The target is a SnoaL-like domain-containing protein from Bacteroidota.

Target sequence: MNINSKTRTVVIVILMLVSFTNQSMAQGAKMQVKTANDNRQVVDSFFSAMEEQKFEVIKEIFAENAVQLLPYAPEGFPNRLEGSEAIYKQFSGLNAYFGQMKFTREIFATEVPNFFFVKFKGDMEVKSGGNYKNDYLATFKLKNGKIIEYAEYFNPIVMAKTFGIKLN

Starting minibinder sequence: SPEETKKKFRETQMPLNDLAWFLMFKHYEAKKNGDEKSAEIYSKRRIKVNKAYAKVDKLYEKFKEEVK

Predicted structure:
Amino acid sequence: MNINSKTRTVVIVILMLVSFTNQSMAQGAKMQVKTANDNRQVVDSFFSAMEEQKFEVIKEIFAENAVQLLPYAPEGFPNRLEGSEAIYKQFSGLNAYFGQMKFTREIFATEVPNFFFVKFKGDMEVKSGGNYKNDYLATFKLKNGKIIEYAEYFNPIVMAKTFGIKLN
Amino acid sequence: SPEETKKKFRETQMPLNDLAWFLMFKHYEAKKNGDEKSAEIYSKRRIKVNKAYAKVDKLYEKFKEEVK
């Protein structure tokens, strides 16, 4: 009926080590989920800020050295904006031309917690008359809870047709 | 610093970008009103502004290459 004291001690130490390792792995997984959820909310807040015309949020959620890419911009149109101030001024400047804006979006987390893929539709009232409706794909890359890269794939054919722009 | 220099080039481009947006919507308004002559003028002016914007990009890229 005597249990070997060394055997019992070794079993207890092994169980404690397994428990600590499992706790650390579980906390790491929870931090990744929380970080991904926090980052998704940053991405969503970009669209809400545009819809609510709260453009000061753009300065808060974009890193100072962030970039906006426009890979489908037609020839002769800018395809890159650099810096949170430039990005802010562009989006806040849209208020001169657009009234109510709606962005119906689907935000997809990827295997990379800081990288999101978004499908969205824009429906924007033009202050001088009419509406601009487009379909978009986008990617968001975040670092330290801020957007460092926003790649916007707007449909340039839809944009050109809406505004009567001749494409080459 | 390289970052500060880049920032200055990009800040110089923002008034050109703002002007291009304005001319694009002036073009749109003219087309809606059936004023095709004004629409063509606004479109040509916007294209020139966008070319100026792109020229600032080229100057920065040349400067960046020379500093390296």
């Amino acid at each position: 009926m005597n249990i070997n004291s060394k055997t019992r001690t070794v079993v207890i130490v092994i169980l404690m080590l397994v428990s600590f390792t499992n706790q650390s792995m579980a906390q790491g997984a929870k931090m990744q989920v929380k970080t991904a959820n926090d980052n998704r909310q940053v991405v969503d807040s970009f669209f809400s800020a545009m819809e609510e015309q709260k453009f000061e949020v753009i300065k808060e959620i974009f890193a100072e050295n962030a970039v906006q890419l426009l890979p489908y911009a037609p020839e002769g149109f800018p395809n890159r904006l650099e810096g949170s101030e430039a990005i802010y001024k562009q989006f806040s400047g849209l208020n001169a031309y657009f009234g109510q804006m709606k962005f119906t979006r689907e935000i997809f987390a990827t295997e990379v917690p800081n990288f999101f893929f978004v499908k969205f539709k824009g429906d924007m009232e033009v202050k001088s008359g009419g509406n601009y409706k487009n379909d978009y794909l986008a990617t968001f890359k975040l670092k330290n809870g801020k957007i460092i890269e926003y790649a916007e794939y707007f449909n340039p054919i839809v944009m050109a047709k809406t505004f009567g722009i001749k494409l080459n | 610093s390289p970052e500060e220099t880049k920032k200055k080039f990009r800040e110089t481009q923002m008034p050109l970008n703002d002007l291009a947006w304005f001319l694009m919507f002036k073009h749109y308004e003219a087309k809606k009103n059936g004023d095709e002559k004004s629409a063509e003028i606004y479109s040509k002016r916007r294209i020139k502004v966008n070319k100026a914007y792109a020229k600032v990009d080229k100057l920065y890229e040349k400067f960046k290459e020379e500093v390296k």

Every structure and every effect on binding described here was computed, and none was measured.

The first mutant changed the binder's tyrosine 53 to phenylalanine and was predicted to be roughly affinity-neutral. The ring still lay against the target's Pro78, and it traded a hydrogen bond to the backbone of Arg80 for contact with Leu81. The hydroxyl seemed dispensable, but the starting design remained the running best.

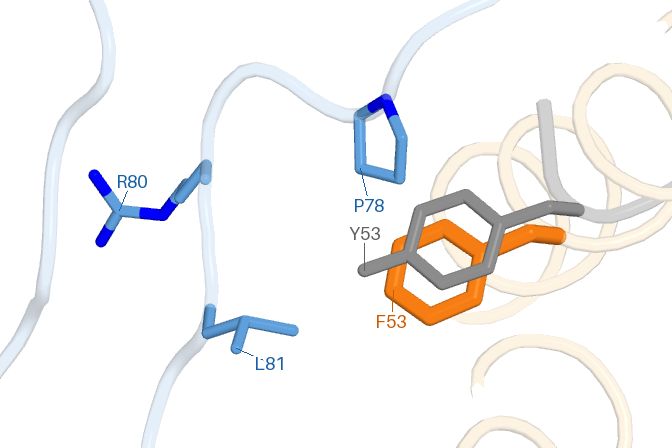
Tyrosine 53 to phenylalanine near the target's Pro78, Arg80 and Leu81, with the old side chain in gray, the new one in orange and target residues in blue. Dashes in these pictures mark polar contacts in a single prediction; the discussion ignores those that don't recur across predictions.

The next mutant combined arginine 10 to alanine, histidine 27 to leucine and tyrosine 53 to isoleucine, and the computed verdict was detrimental. Ala10 lost the salt bridge to the target's Glu82, and Leu27 could not replace histidine's hydrogen bonds to the backbone of Phe163 and Gly164. Ile53 kept Pro78 but not the bond to Arg80. Any of these losses may have mattered.

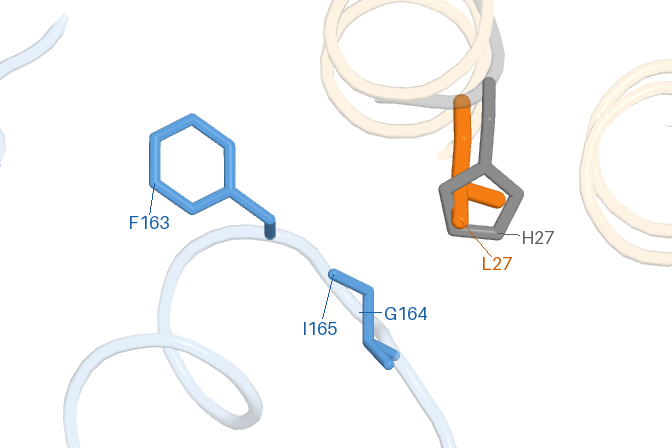
Histidine 27 to leucine beside the target's Phe163, Gly164 and Ile165.

With methionine 14 to glutamine, lysine 32 to asparagine and arginine 46 to glutamate, the predicted interaction was strongly disfavoured. The original side chains had rested against the target's Ala86, Gly129 and Phe77, respectively. The mutant had no reliable placement on the target, so there were no new contacts to compare.

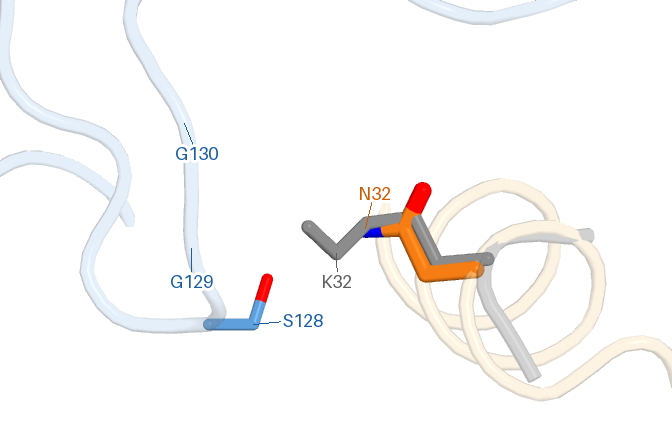
Lysine 32 to asparagine, overlaid on the earlier pose, near the target's Ser128, Gly129 and Gly130.

Changing arginine 10 to aspartate, phenylalanine 25 to glutamine and asparagine 50 to alanine reduced the predicted affinity. Phe25 had nestled among the target's Tyr97, Phe98, Val126 and Phe163, a greasy patch where polar glutamine held only Tyr97. Asp10 lost the salt bridge to Glu82 and Ala50 lost the hydrogen bond to Gly76's backbone, so the blame could not be divided.

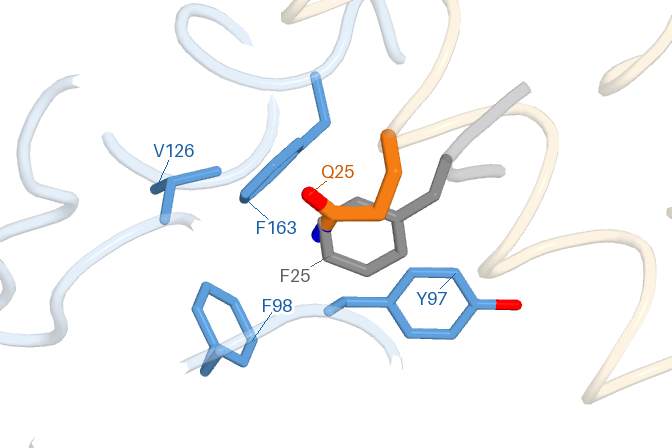
Phenylalanine 25 to glutamine among the target's Tyr97, Phe98, Val126 and Phe163.

For phenylalanine 25 to leucine, lysine 32 to threonine and tyrosine 53 to alanine, the modelled verdict was highly detrimental. No convincing complex emerged. Removing aromatic rings from both binder helices at once plausibly left too little surface to meet the target's Phe163 patch and Pro78 loop.

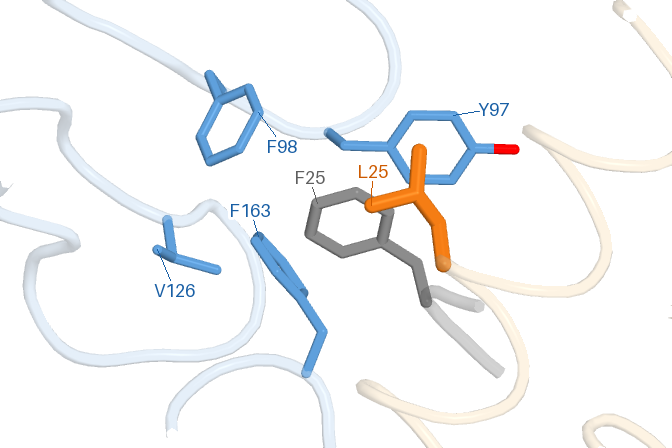
Phenylalanine 25 to leucine with the target's Tyr97, Phe98, Val126 and Phe163.

Under asparagine 17 to methionine, tyrosine 28 to leucine and arginine 46 to glutamate, binding was expected to be heavily disfavoured, and the binder's position became uncertain. Tyr28 had covered the target's Val126 and Phe163 while hydrogen bonding to the backbone of Gly129, a double role leucine cannot play. Methionine was also a poor substitute for Asn17's bond to Gln90, though no mutation was isolated.

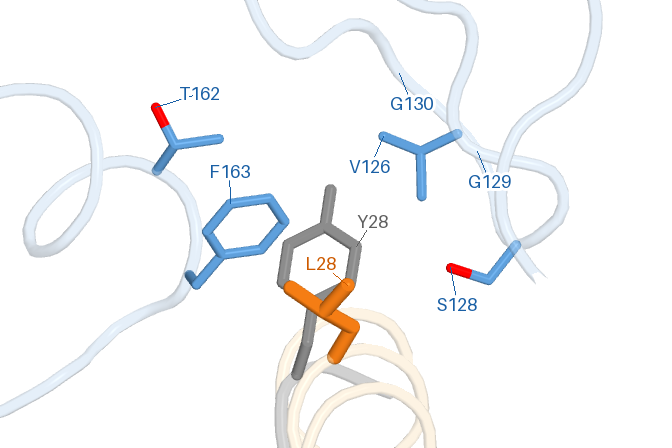
Tyrosine 28 to leucine near the target's Val126, Gly129 and Phe163.

Arginine 46 to lysine, on its own, was predicted to lower affinity. Lysine kept the positive charge and the contact with the target's Phe77, while farther away the binder's Arg10 lost its salt bridge to Glu82. Arginine's flat guanidinium group may suit an aromatic neighbour better, but the local contacts did not explain the drop.

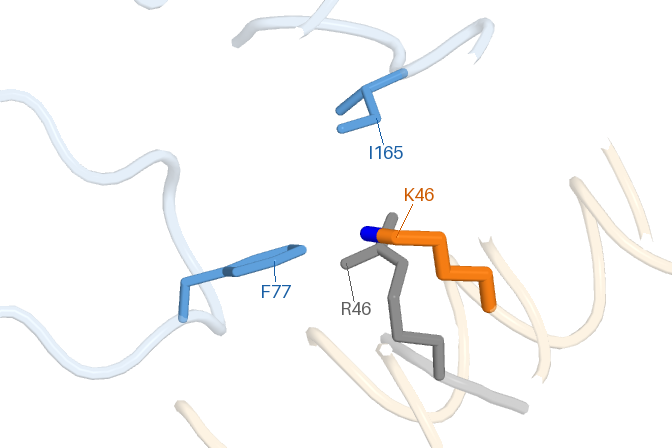
Arginine 46 to lysine beside the target's Phe77 and Ile165.

Methionine 24 to glutamine, tyrosine 28 to glycine and glutamate 29 to aspartate together were computed to be severely detrimental, leaving no dependable binding geometry. Met24 had touched the target's Phe163 and Ile165, and Glu29 had reached Ser128. Stripping away the Tyr28 ring while making position 24 polar probably removed much of the hydrophobic cover for Phe163.

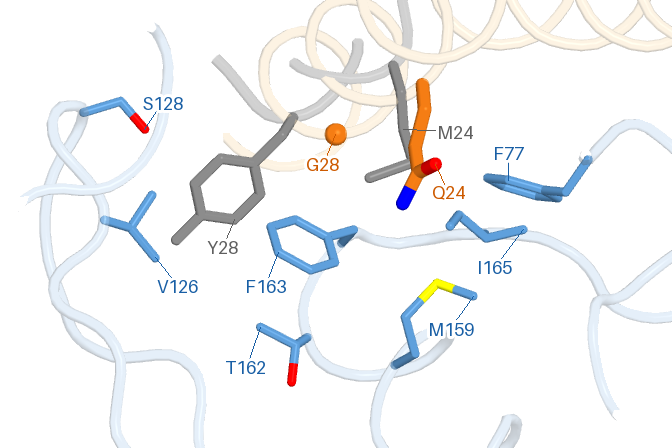
Tyrosine 28 to glycine and methionine 24 to glutamine near the target's Val126, Phe163 and Ile165.

With lysine 6 to proline, methionine 14 to valine and arginine 46 to proline, the modelled interaction was strongly disfavoured. The old residues had met the target's Glu82, Ala86 and Phe77, but the mutant could not be placed with confidence. Proline disrupts helical hydrogen bonding, and each helix had received one, so the fold itself may have suffered.

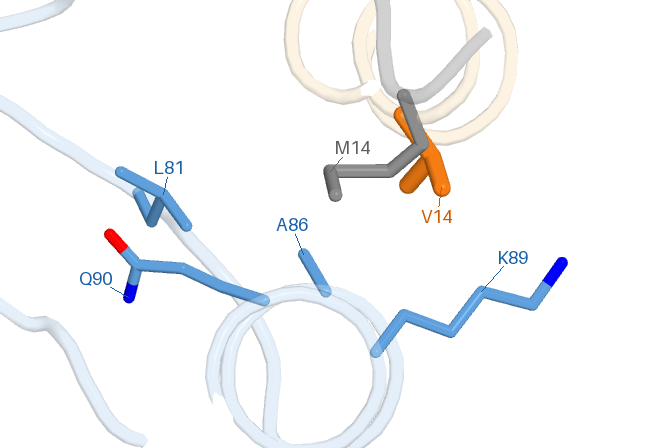
Methionine 14 to valine near the target's Leu81, Ala86, Lys89 and Gln90.

Tryptophan 21 to methionine was predicted to enhance affinity, and this mutant became the running best. Tryptophan had hydrogen bonded to the target's Gln90 and leaned on Leu94 and Tyr97, whereas methionine kept only Tyr97. Elsewhere the binder's Met14 reached Leu81, and its Arg10 left Glu82 and the like-charged Arg80. The contacts offered no clear explanation, though a slimmer, flexible side chain may have let the helix settle better.

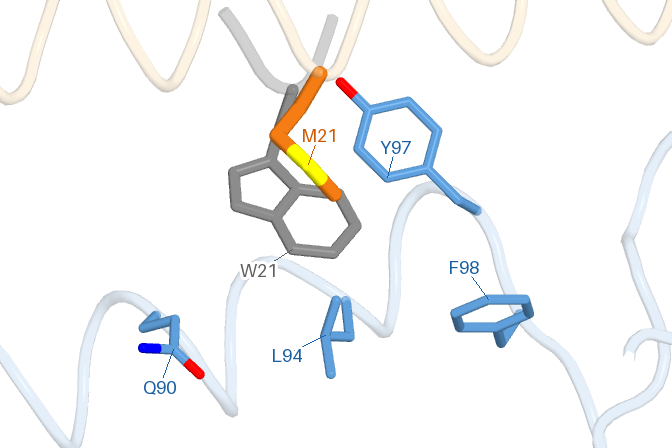
Tryptophan 21 to methionine beside the target's Gln90, Leu94, Tyr97 and Phe98.

On that Met21 background, the computed verdict on asparagine 50 to glutamine was inconsequential. The longer amide made the same hydrogen bond to the backbone of the target's Gly76 and still touched Gly76 and Phe77. The running best did not change.

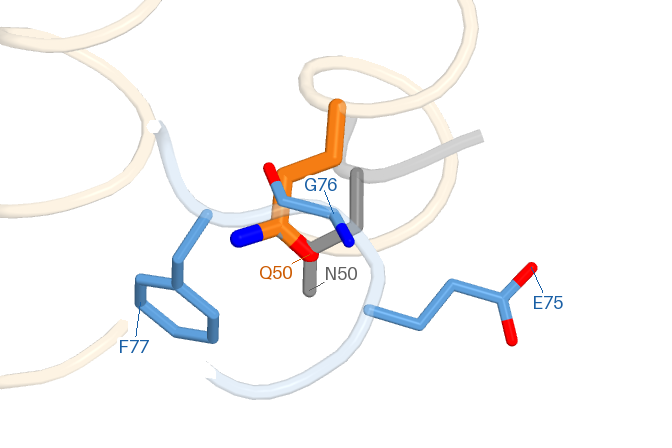
Asparagine 50 to glutamine against the target's Glu75, Gly76 and Phe77.

Under methionine 14 to tryptophan, phenylalanine 25 to leucine and glutamate 29 to glutamine, predicted binding was greatly disfavoured. Trp14 exchanged the target's Leu81 for Ala86, Lys89 and Gln90, and Gln29 stayed on Ser128. Leu25 retained Tyr97 and Phe163 but lost Phe98 and Val126, suggesting that greasiness alone could not fill this patch, although the bulky tryptophan may also have interfered.

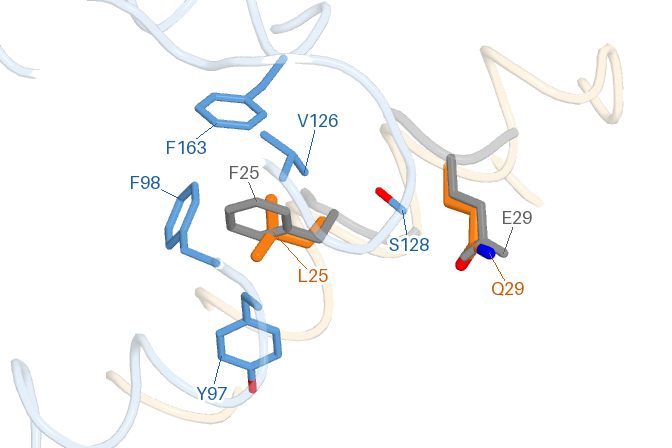
Phenylalanine 25 to leucine and glutamate 29 to glutamine near the target's Tyr97, Phe98, Val126, Ser128 and Phe163.

The combination of asparagine 17 to histidine, phenylalanine 22 to lysine and asparagine 50 to glutamine raised the predicted affinity, and all three were carried into the running best alongside Met21. Little changed locally: His17 stayed against the target's Pro78, Lys22 preserved a backbone hydrogen bond with Tyr97, and Gln50 touched Gly76 and Phe77 without the earlier hydrogen bond. The target's Glu82 lost the binder's Lys6 and gained a hydrogen bond from its Tyr60. Gln50 had been neutral alone, which hinted at the other mutations but credited neither.

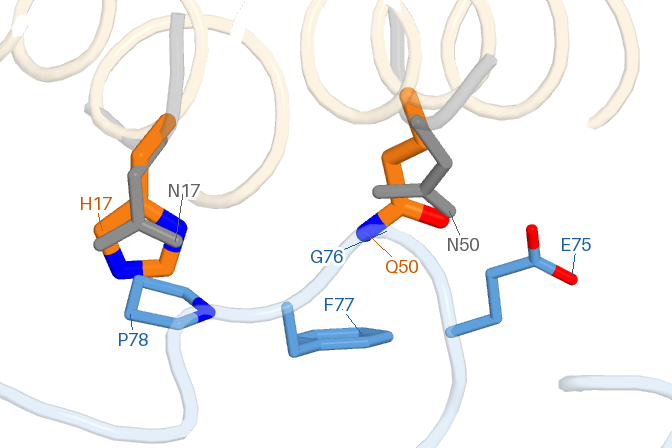
Asparagine 50 to glutamine and asparagine 17 to histidine along the target's Glu75, Gly76, Phe77 and Pro78.

Against this new running best, lysine 22 to leucine was computed to be detrimental. Leucine kept the backbone bond and even added contact with the target's Tyr97. However, the binder's Tyr53 slipped off Gly76 and Phe77, and its Tyr60 let go of Glu82. A local gain may have come at the price of a poorer overall fit.

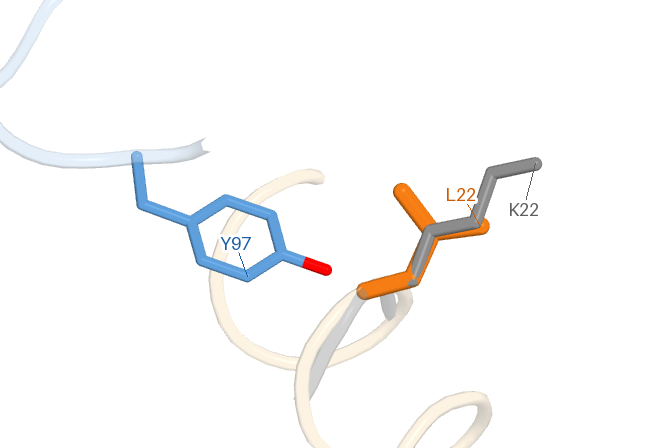
Lysine 22 to leucine next to the target's Tyr97.

With arginine 10 to proline, lysine 22 to arginine and phenylalanine 25 to methionine, the expected interaction was sharply disfavoured. Met25, like leucine before it, missed the target's Phe98 and Val126. Arg22 touched Tyr97 but lost the backbone bond. Arg10 had only grazed the target, so any harm from proline probably came through the helix.

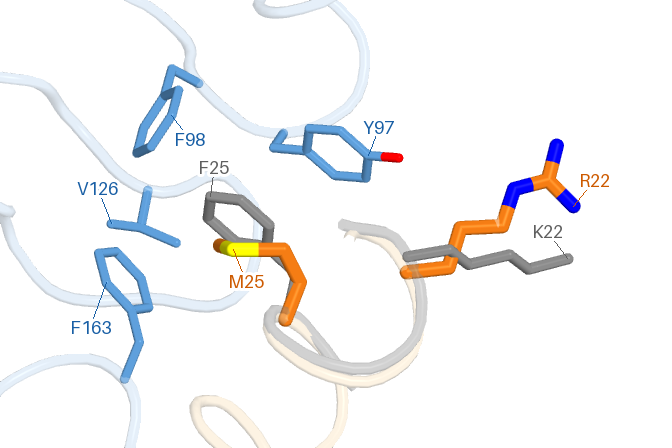
Phenylalanine 25 to methionine and lysine 22 to arginine with the target's Tyr97, Phe98, Val126 and Phe163.

Arginine 45 to lysine was predicted to leave affinity about the same and was not kept. Neither side chain made lasting contact with the target, and a regained salt bridge between the binder's Arg10 and the target's Glu82 brought no evident benefit.

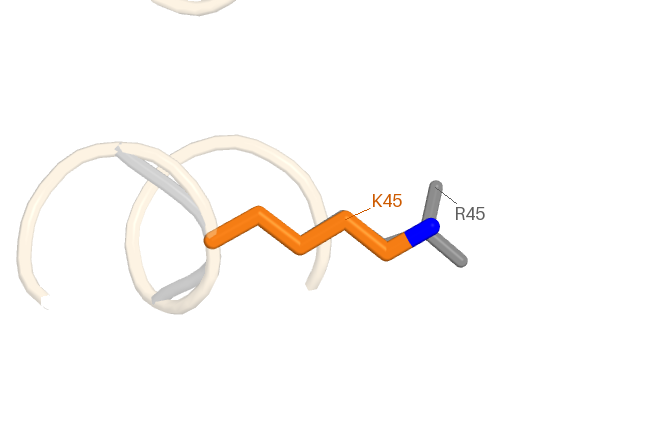
Arginine 45 to lysine, with no target residue close enough to draw.

For aspartate 18 to glutamate, phenylalanine 63 to tyrosine and valine 67 to threonine, the modelled verdict was inconsequential. Position 18 only brushed the target's Tyr97 before and after, and the others stayed clear of the interface. The running best stood.

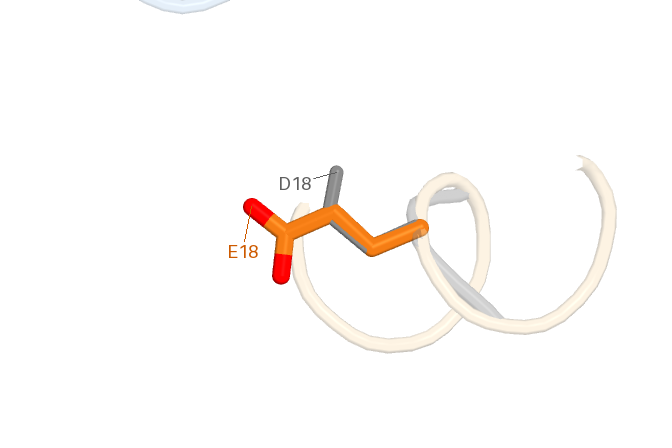
Aspartate 18 to glutamate, with no target residue near enough to show.

Under phenylalanine 25 to glutamine alone, the predicted interaction was strongly disfavoured. Glutamine lost the target's Tyr97, Phe98, Val126 and Phe163, and touched Ala96 instead. With no accompanying mutation, this was the clearest sign that the patch needed the large, nonpolar ring.

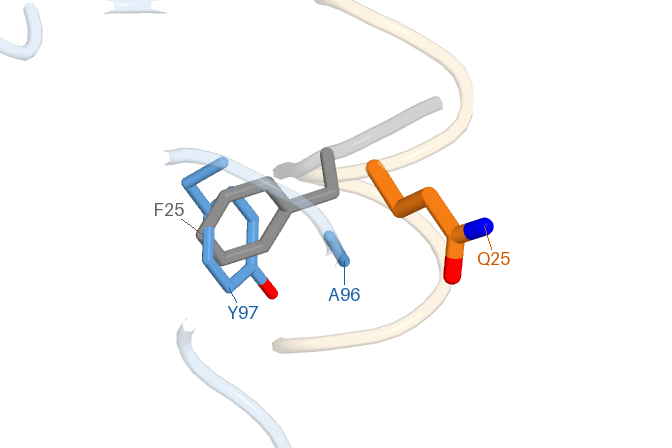
Phenylalanine 25 to glutamine, with the old binder overlaid on the new pose, near the target's Ala96 and Tyr97.

The best design overall carried His17, Met21, Lys22 and Gln50. Its modelled interface was confident, and it was predicted to bind far better than the start.

Final sequence: SPEETKKKFRETQMPLHDLAMKLMFKHYEAKKNGDEKSAEIYSKRRIKVQKAYAKVDKLYEKFKEEVK

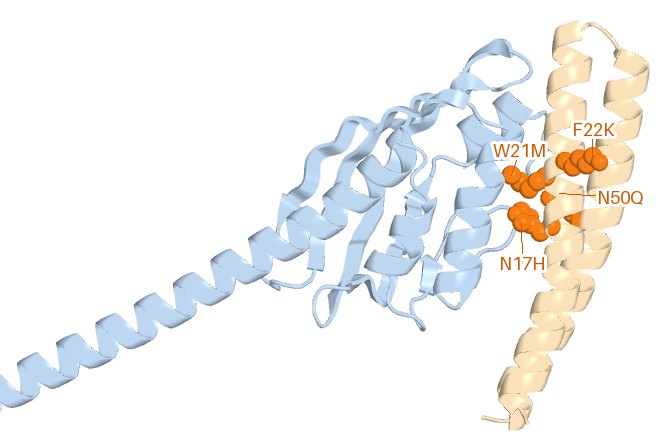
The whole final complex, with the target in pale blue, the binder in pale orange and the side chains that differ from the start as orange spheres.

Above all, the predictions favoured phenylalanine at binder position 25, set among the target's Tyr97, Phe98, Val126 and Phe163. Met24 and Tyr28 extended that hydrophobic cover, with the tyrosine also bonding to Gly129's backbone, though both were only ever changed alongside other residues. Near the target's Tyr97, the models preferred methionine to tryptophan at 21 and lysine to leucine at 22.

The target's loop from Gly76 to Pro78 provided another foothold, met by the binder's His17, an amide at 50 and an aromatic ring at 53. Arginine was preferred to lysine at binder position 46, while salt bridges to the target's Glu82 came and went without tracking the outcome. The predictions argued against smaller or polar residues at 25 and, less directly because those mutations came in groups, against losing the rings at 28 and 53 or putting proline in either helix.